Mutating a minibinder against a PBECR2 nuclease fold protein

The target is a PBECR2 nuclease fold domain-containing protein from Cohaesibacter, and the binder is a 63-residue minibinder. All structures and binding changes here come from a computational model judging predicted interfaces, and none is measured.

Target sequence: MAKEEVIEIGELPIDKINRALDTELDPGMLVLTPGSARHVKKSHPDEYDQCLPHLQKVISDPSYIGDDFRNKGKFELVRPVQGFDGQSILVAVVTEPDEKGNYRVASFYPVSQAKVDKRRQKGTLVIAR

Starting design: SEKAIRAAMALLRAIDNYIRVVRDYPGDDDSIERALDGVGFAYDELLTQLEEEAAERAEEQNQ

In silico complex, binder last:
């Protein structure tokens, strides 16, 4: 029986993440597990295939980094992407790495600029530096 | 298995978080929706782990 494979997205920009969030997270690879992929396909069935090819670019050069302090245990990387009607792609990441030191994608989907602006206003997204 | 237990505990924590967010922030639709998404994520992680373990047991019984 063949197991479904983990997709490696790329190394997280951990120094930028730690500066933005004031954390001390270890370096690691971002992976899309079979469970993560199943979840995103259920939640965002029309956007999964559109977003997936862009995830590496989002994580390697995010425009915004943040977390949702009301929903602890995840952080988010956000970047505008050409061809998405001025929208950005948000990649949510489980903060705790797995046994191998890999980080898991929790979700990804397009977000409107209006929603980005609201989160900037709340202080839950900051400019990635 | 240990992996399945960890996934089940993560789902229980996600459910607890969802209940808390709905209770404490009933007007914050964005936070509620993100909490529910966390439950869905943990659910699918557990389901995938349980399916893998069932497949492994079926393979063992074929030998």
């Amino acid at each position: 029986m063949a197991k479904e494979e983990v997709i490696e997205i790329g190394e997280l920009p951990i120094d930028k993440i730690n500066r933005a969030l004031d954390t001390e997270l270890d370096p690691g690879m971002l992976v899309l597990t079979p469970g993560s992929a199943r979840h995103v396909k259920k939640s965002h069935p029309d956007e999964y295939d559109q977003c997936l090819p862009h995830l590496q670019k989002v994580i390697s050069d995010p425009s915004y980094i943040g977390d949702d302090f009301r929903n602890k245990g995840k952080f988010e990387l956000v970047r505008p992407v050409q061809g998405f009607d001025g929208q950005s792609i948000l990649v949510a990441v489980v903060t705790e790495p797995d046994e191998k030191g890999n980080y898991r994608v929790a979700s990804f989907y397009p977000v409107s600029q209006a929603k980005v602006d609201k989160r900037r206003q709340k202080g839950t997204l900051v400019i990635a530096r | 298995s240990e992996k399945a237990i960890r996934a089940a505990m993560a789902l229980l924590r996600a459910i607890d978080n969802y209940i808390r967010v709905v209770r404490d922030y009933p007007g914050d639709d964005d936070s509620i929706e993100r909490a529910l998404d966390g439950v869905g994520f943990a659910y699918d992680e557990l389901l995938t782990q349980l399916e893998e373990e069932a497949a492994e047991r079926a393979e063992e019984q074929n030998q």

The binder has two helices, and the second makes most of the contacts. Its Phe41 rests against target Ser36, His39, Val94 and Ala106, while its Arg34, Asp44, Glu45 and Glu51 form salt bridges. The first helix and connecting loop reach target Arg70 and Asn71. Each mutant is made from and compared with the parent, meaning the best design so far.

1. Under Arg34Tyr and Asp44Ser, predicted binding is about unchanged. Tyr34 gives up salt bridges to target Asp68 and Glu76, but lies against target Lys74 and Ala92 and hydrogen-bonds to Glu76. Ser44 loses the salt bridge to target Lys42. Gains and losses may cancel, and the starting design remains the parent.

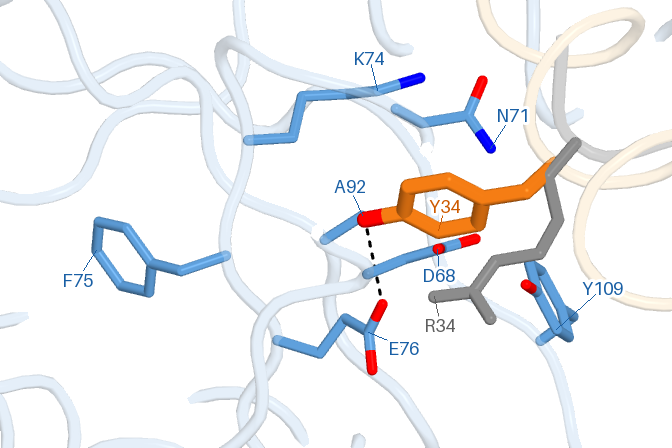
Arg34Tyr near target Asp68, Lys74, Glu76 and Ala92, with the old side chain gray, the new one orange and target residues blue. Only one of the repeated predictions is pictured each time, with dashes for its possible hydrogen bonds; the text goes by what most predictions agree on, which may be fewer bonds.

2. When introduced together, Ser31Asp, Asp44Gln and Glu45Tyr impair modelled binding. Asp31 pairs with target Arg70 and Lys122, but Gln44 loses target Lys42. Tyr45 merely leans on target Arg104, where glutamate had a salt bridge plus hydrogen bonds to target Thr33 and Ser36. These lost polar contacts probably outweigh the new ones.

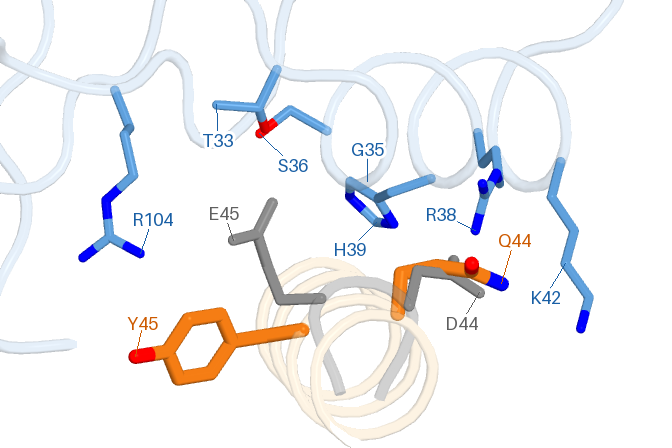
Asp44Gln and Glu45Tyr near target Thr33, Ser36, Lys42 and Arg104.

3. In silico, Phe41Ile with Glu59Gln should lower affinity. Ile41 keeps target His39 and Ala106 but no longer reaches Ser36 or Val94, suggesting that a short branched chain cannot cover what the ring does. Gln59 also loses a contact with target Met1, so either mutation may contribute.

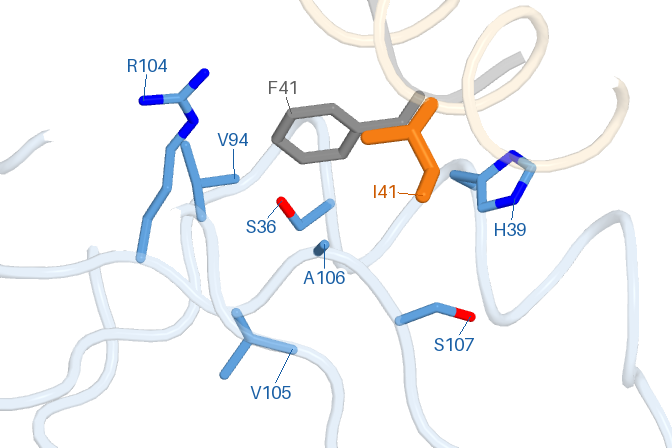
Phe41Ile among target Ser36, His39, Val94 and Ala106.

4. The binder bearing Ser31Arg, Arg34Tyr and Leu47Gln is predicted to engage the target more tightly than the parent does. Position 31 shifts from target Arg70 and Asn71 to Phe69. Tyr34 also meets target Phe69, along with Lys74 and Ala92, hydrogen-bonds to Glu76, and removes a positive charge from beside target Arg119. Gln47 touches target Arg38 as leucine did. The new packing seems to outweigh the contacts lost by binder Asn17, Arg20 and Tyr25. This mutant becomes the parent.

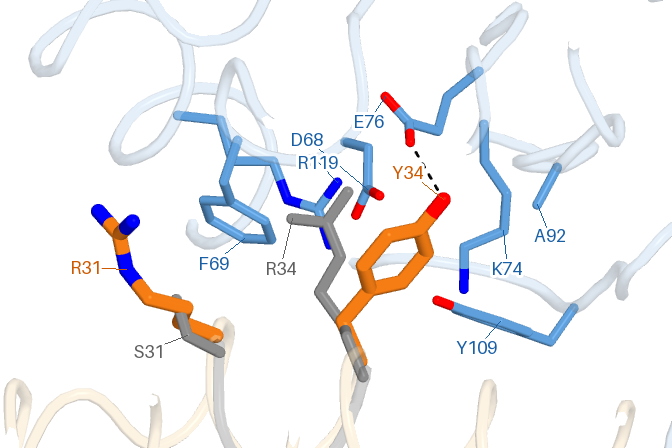
Arg34Tyr and Ser31Arg near target Phe69, Lys74, Glu76 and Arg119.

5. The Arg31Ser, Glu59Arg mutant is computed to bind far less tightly than the parent. Ser31 returns to target Arg70 and Asn71, while binder Tyr34 loses target Phe69 and Ala92. Position 59 has no lasting contact either way, so a reasonable inference is that Arg31 helps seat the tyrosine.

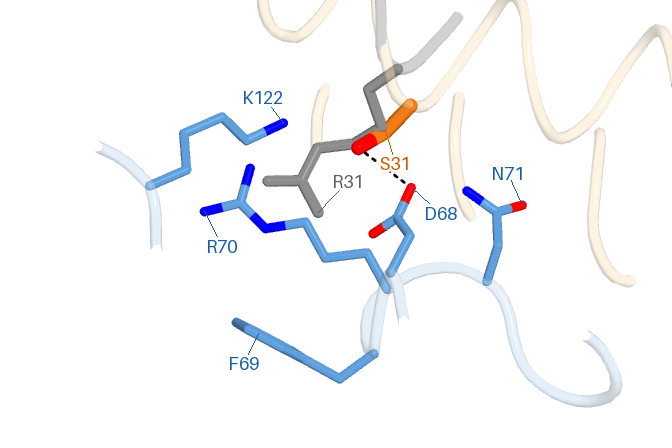
Arg31Ser beside target Phe69, Arg70 and Asn71.

6. Under Asp28Glu, Gly38Glu and Phe41Glu, predicted binding is far worse, and the binder cannot be placed reliably. In the parent, Asp28 pairs with target Lys122, Gly38 grazes target Lys74, and Phe41 covers target Val94 and Ala106. Putting a charge on that nonpolar patch is a likely cost, though it is not tested alone.

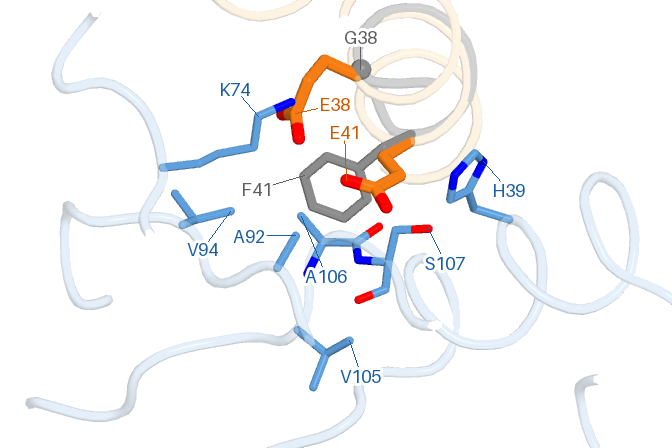
Phe41Glu and Gly38Glu laid onto the parent's pose, near target His39, Lys74, Val94 and Ala106.

7. Introducing Asp28Gln and Gln47Ile greatly impairs modelled binding, leaving no dependable pose. Glutamine lacks the charge that paired Asp28 with target Lys122, and branched isoleucine may fit poorly against target Arg38. Those contacts alone do not explain so large a drop.

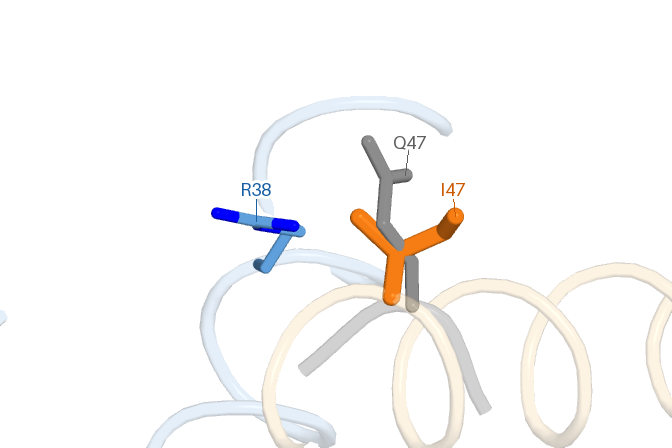
Gln47Ile beside target Arg38.

8. In silico, Tyr34Leu, Phe41Tyr and Glu56Asp should lower affinity sharply. No trustworthy complex emerges, so we reason from the parent. Leucine cannot make Tyr34's hydrogen bond to target Glu76, and a hydroxyl on ring 41 may be unwelcome near target Val94. Binder Glu56 has no stable contact to lose.

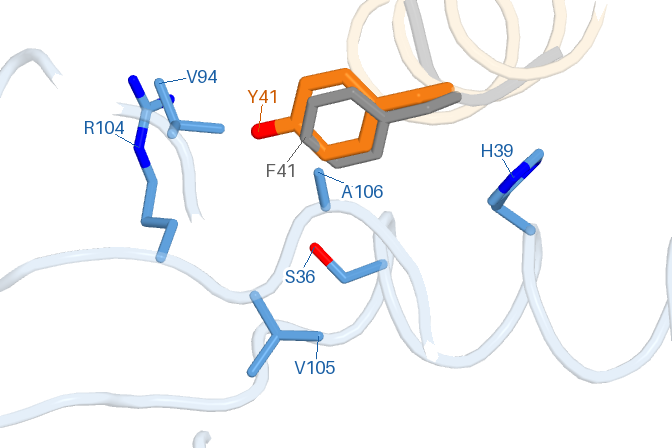
Phe41Tyr among target His39, Val94, Arg104 and Ala106.

9. The binder bearing Arg6Lys, Asp37Ser and Gln47Lys is expected to engage the target far less tightly than the parent, and its placement is uncertain. The parent's Asp37 hydrogen-bonds to target His39, His44 and Ser107, a network serine is probably too short to span. Lys47 may also repel target Arg38, whereas binder Arg6 only brushes target Glu99 to begin with.

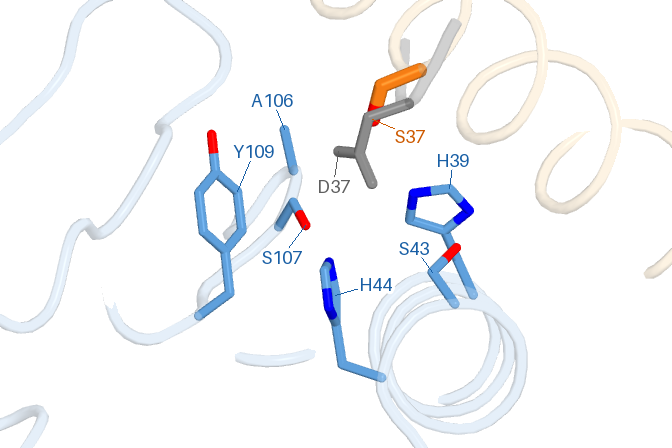
Asp37Ser near target His39, His44 and Ser107.

10. The Arg31Asp, Gln47Leu, Thr48Val mutant is predicted to bind less tightly than the parent. Asp31 gains salt bridges to target Arg70 and Lys122 but sits near the like charge of target Asp68, and both it and Tyr34 lack contact with target Phe69. The hold on target Arg38 also thins: Leu47 hardly reaches it, and Val48 lacks threonine's hydrogen-bonding hydroxyl.

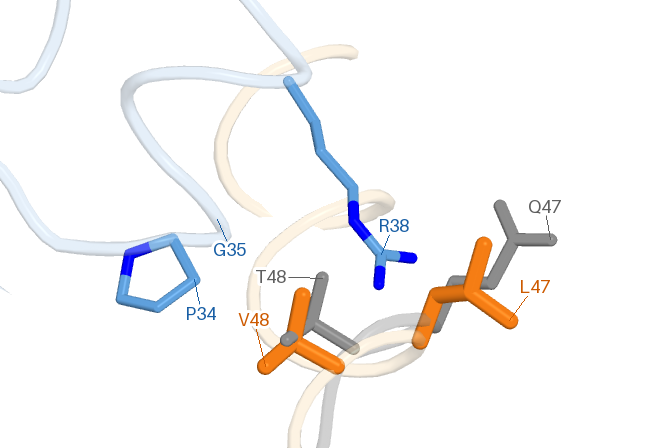
Thr48Val and Gln47Leu near target Pro34, Gly35 and Arg38.

11. Under Arg31Glu and Tyr43His, computed binding is far worse. Glu31 pairs with target Arg70 and Lys122 instead of touching Phe69, and binder Tyr34 loses target Phe69 and Ala92. Position 43 only skims target Lys42 before and after. Again, new salt bridges appear a poor trade for the packing around the tyrosine.

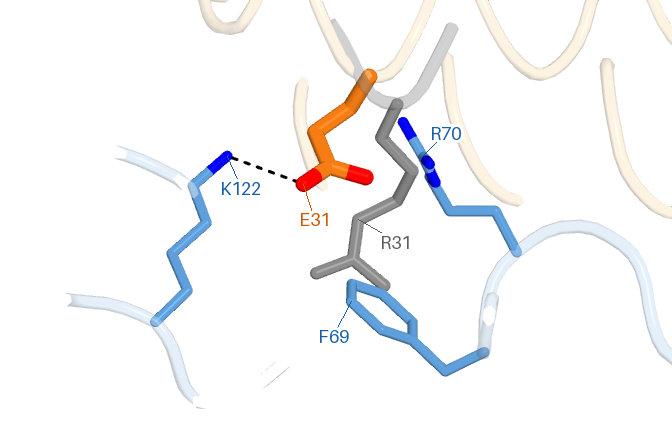
Arg31Glu near target Phe69, Arg70 and Lys122.

12. When introduced into the parent, Arg31Ser, Tyr34Arg and Glu60Asn impair predicted binding. The two reversions restore the starting contacts with target Arg70 and Asn71 and the salt bridges to Asp68 and Glu76. They also abandon target Phe69 and put a positive charge back beside target Arg119, which may explain the decline. Position 60 stays off the interface.

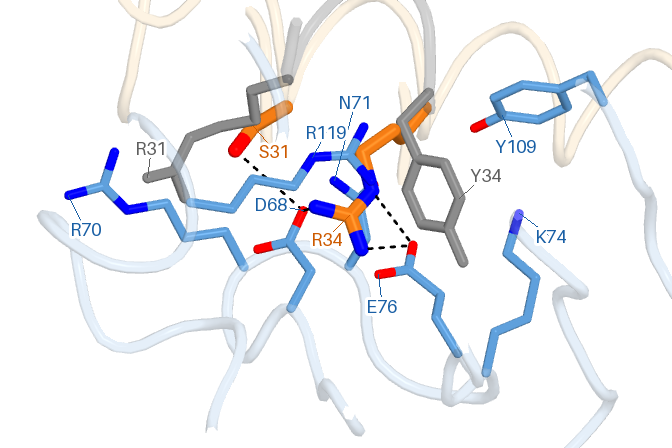
Tyr34Arg and Arg31Ser near target Asp68, Arg70, Glu76 and Arg119.

13. In silico, Tyr34Gln, Gly40Trp and Glu52Ser should greatly lower affinity, and no convincing pose is found. Glutamine removes the ring that lies against target Phe69 and Lys74. Binder Gly40 sits close to target His39, where tryptophan may have no room. The parent's Glu52 makes no persistent contact.

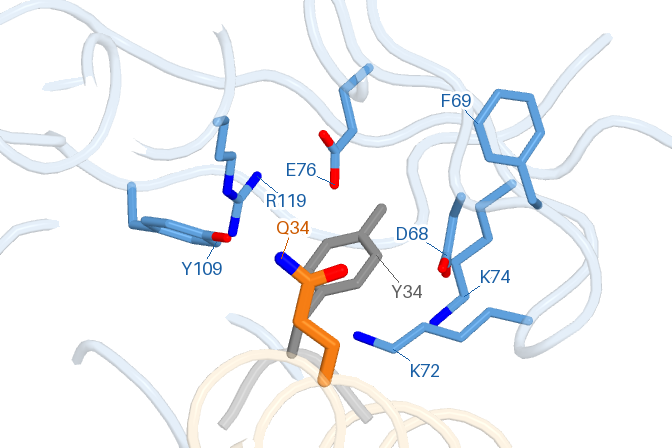
Tyr34Gln near target Asp68, Phe69, Lys74 and Glu76.

14. The binder bearing Ala7Leu, Tyr25Ser and Glu59Lys is predicted to engage the target more tightly than the parent does. None of these positions touches the target steadily before or after, so the contacts do not explain the gain. An effect on the binder's own fold or overall charge is possible. All three mutations are carried forward.

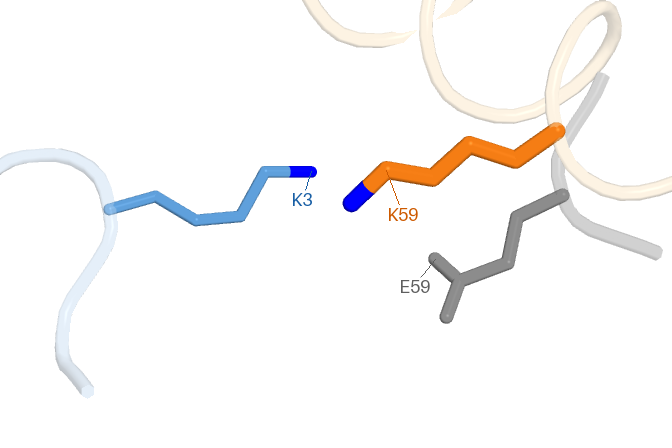
Glu59Lys with target Lys3.

15. The Arg31Ser, Tyr34Arg mutant is expected to bind less tightly than the new parent. This isolates the pair. Both positions leave target Phe69, Arg34 again approaches target Arg119, and binder Glu33 loses its salt bridge to target Lys115. Arg31 and Tyr34 together are thus favored, even though Arg34 can pair with target Asp68 and Glu76.

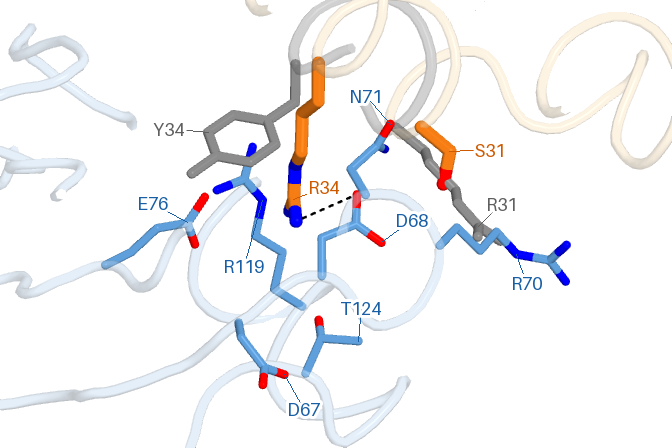
Tyr34Arg and Arg31Ser near target Asp68, Asn71, Glu76 and Arg119.

16. Under Phe41Leu, Thr48Glu and Glu51Asp, modelled binding is far worse. Leu41 retains target His39 and Ala106 but loses Ser36, Val94 and Arg104. Glu48 turns a hydrogen bond with target Arg38 into a salt bridge, and Asp51 keeps its own. The missing ring is the likeliest cause, although salt bridges also rearrange at binder Asp28 and Asp30.

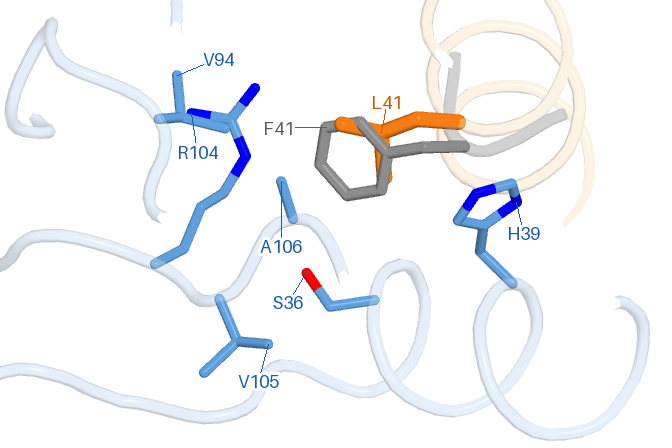
Phe41Leu among target Ser36, His39, Val94 and Arg104.

17. Introducing Tyr34Trp, Asp37Ile and Phe41Val severely impairs predicted binding, with no reliable placement. Isoleucine cannot reproduce aspartate's side-chain hydrogen bonds to target His39, His44 and Ser107. Valine probably underfills the patch at target Val94, and tryptophan may be too bulky beside target Glu76. Their separate costs are unknown.

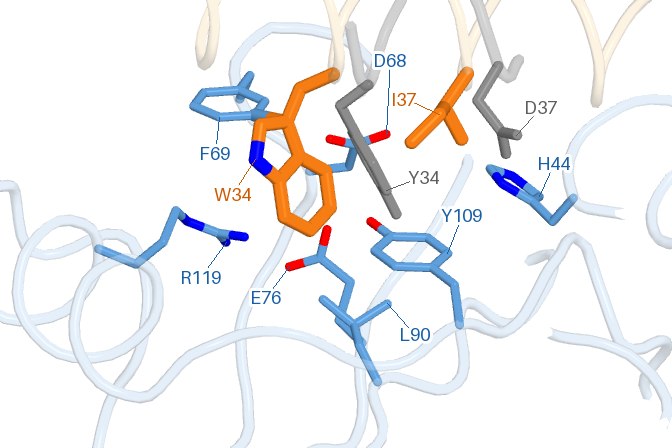
Tyr34Trp and Asp37Ile near target His44, Phe69, Glu76 and Tyr109.

18. In silico, Glu2Met with Asp44Ser should raise affinity. Ser44 stays against target Arg38 and His39 but gives up the salt bridge to Lys42, while position 2 has no settled contact either way. That bridge appears dispensable, yet no new contact explains the gain. Asp44Ser also appears in the neutral first mutant, and is never tested alone. Both mutations are kept.

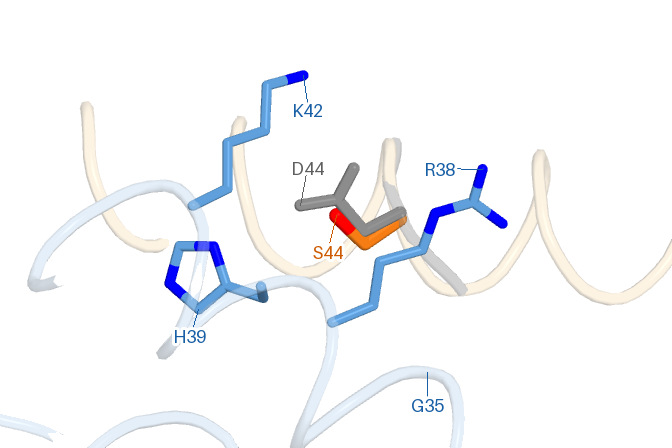
Asp44Ser near target Arg38, His39 and Lys42.

19. The binder bearing Asp37Leu, Gly40Thr and Glu45His is computed to engage the target far less tightly than the parent does. It adopts a different pose, with Leu37 on target Ile7 and Leu52, His45 near target Ile9 and Gln56, and Thr40 without a steady partner. Losing Asp37's hydrogen bonds, Gly40's backbone bond to target His39 and Glu45's salt bridge to target Arg104 plausibly unseats the helix. The parent is retained.

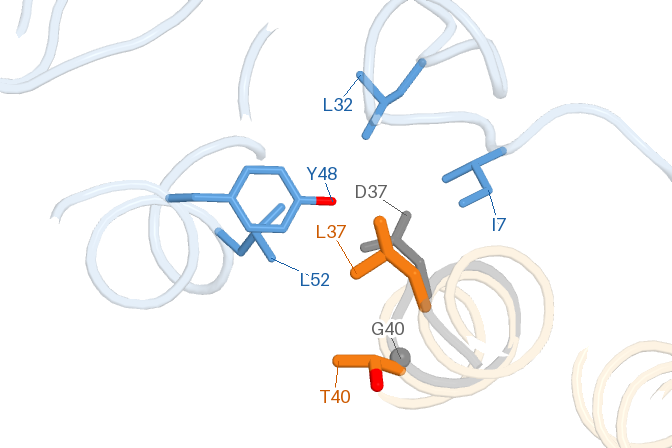
Asp37Leu and Gly40Thr near target Ile7, Leu32, Tyr48 and Leu52, with the parent laid onto the mutant's pose.

The best design overall is mutant 18, which carries Glu2Met, Ala7Leu, Tyr25Ser, Ser31Arg, Arg34Tyr, Asp44Ser, Leu47Gln and Glu59Lys. It is predicted to bind far better than the starting design, with a confidently modelled interface.

Final sequence: SMKAIRLAMALLRAIDNYIRVVRDSPGDDDRIEYALDGVGFAYSELQTQLEEEAAERAKEQNQ

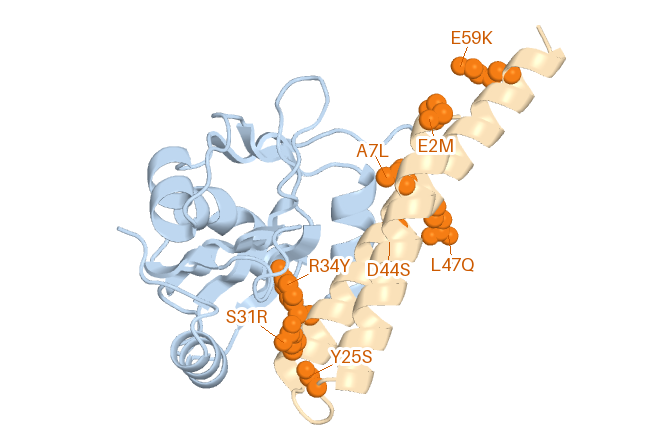
The whole final complex, with the target pale blue, the binder pale orange and side chains that differ from the start as orange spheres.

For this target, the predictions favor a helix carrying two aromatic side chains with an aspartate between them. Binder Phe41 covers the patch around target His39, Val94 and Ala106, and binder Asp37 hydrogen-bonds to target His39, His44 and Ser107. Binder Tyr34 bonds to target Glu76 and, together with binder Arg31, rests on target Phe69. Around this core, the best design keeps acidic residues at 28, 30, 33, 45 and 51, facing target Lys122, Arg119, Lys115, Arg104 and Arg38 respectively. Polar Gln47 and Thr48 also meet target Arg38, and a small serine suffices at 44.

The predictions disfavor mutants that replace Phe41, even with leucine or tyrosine, remove the carboxylate at 37 or 45, or break up the Arg31 and Tyr34 pair, even to gain salt bridges. Larger residues at Gly38 and Gly40 are also suspect. Because the mutations come in groups, these preferences are firmest where several mutants agree, at binder positions 31, 34, 37 and 41.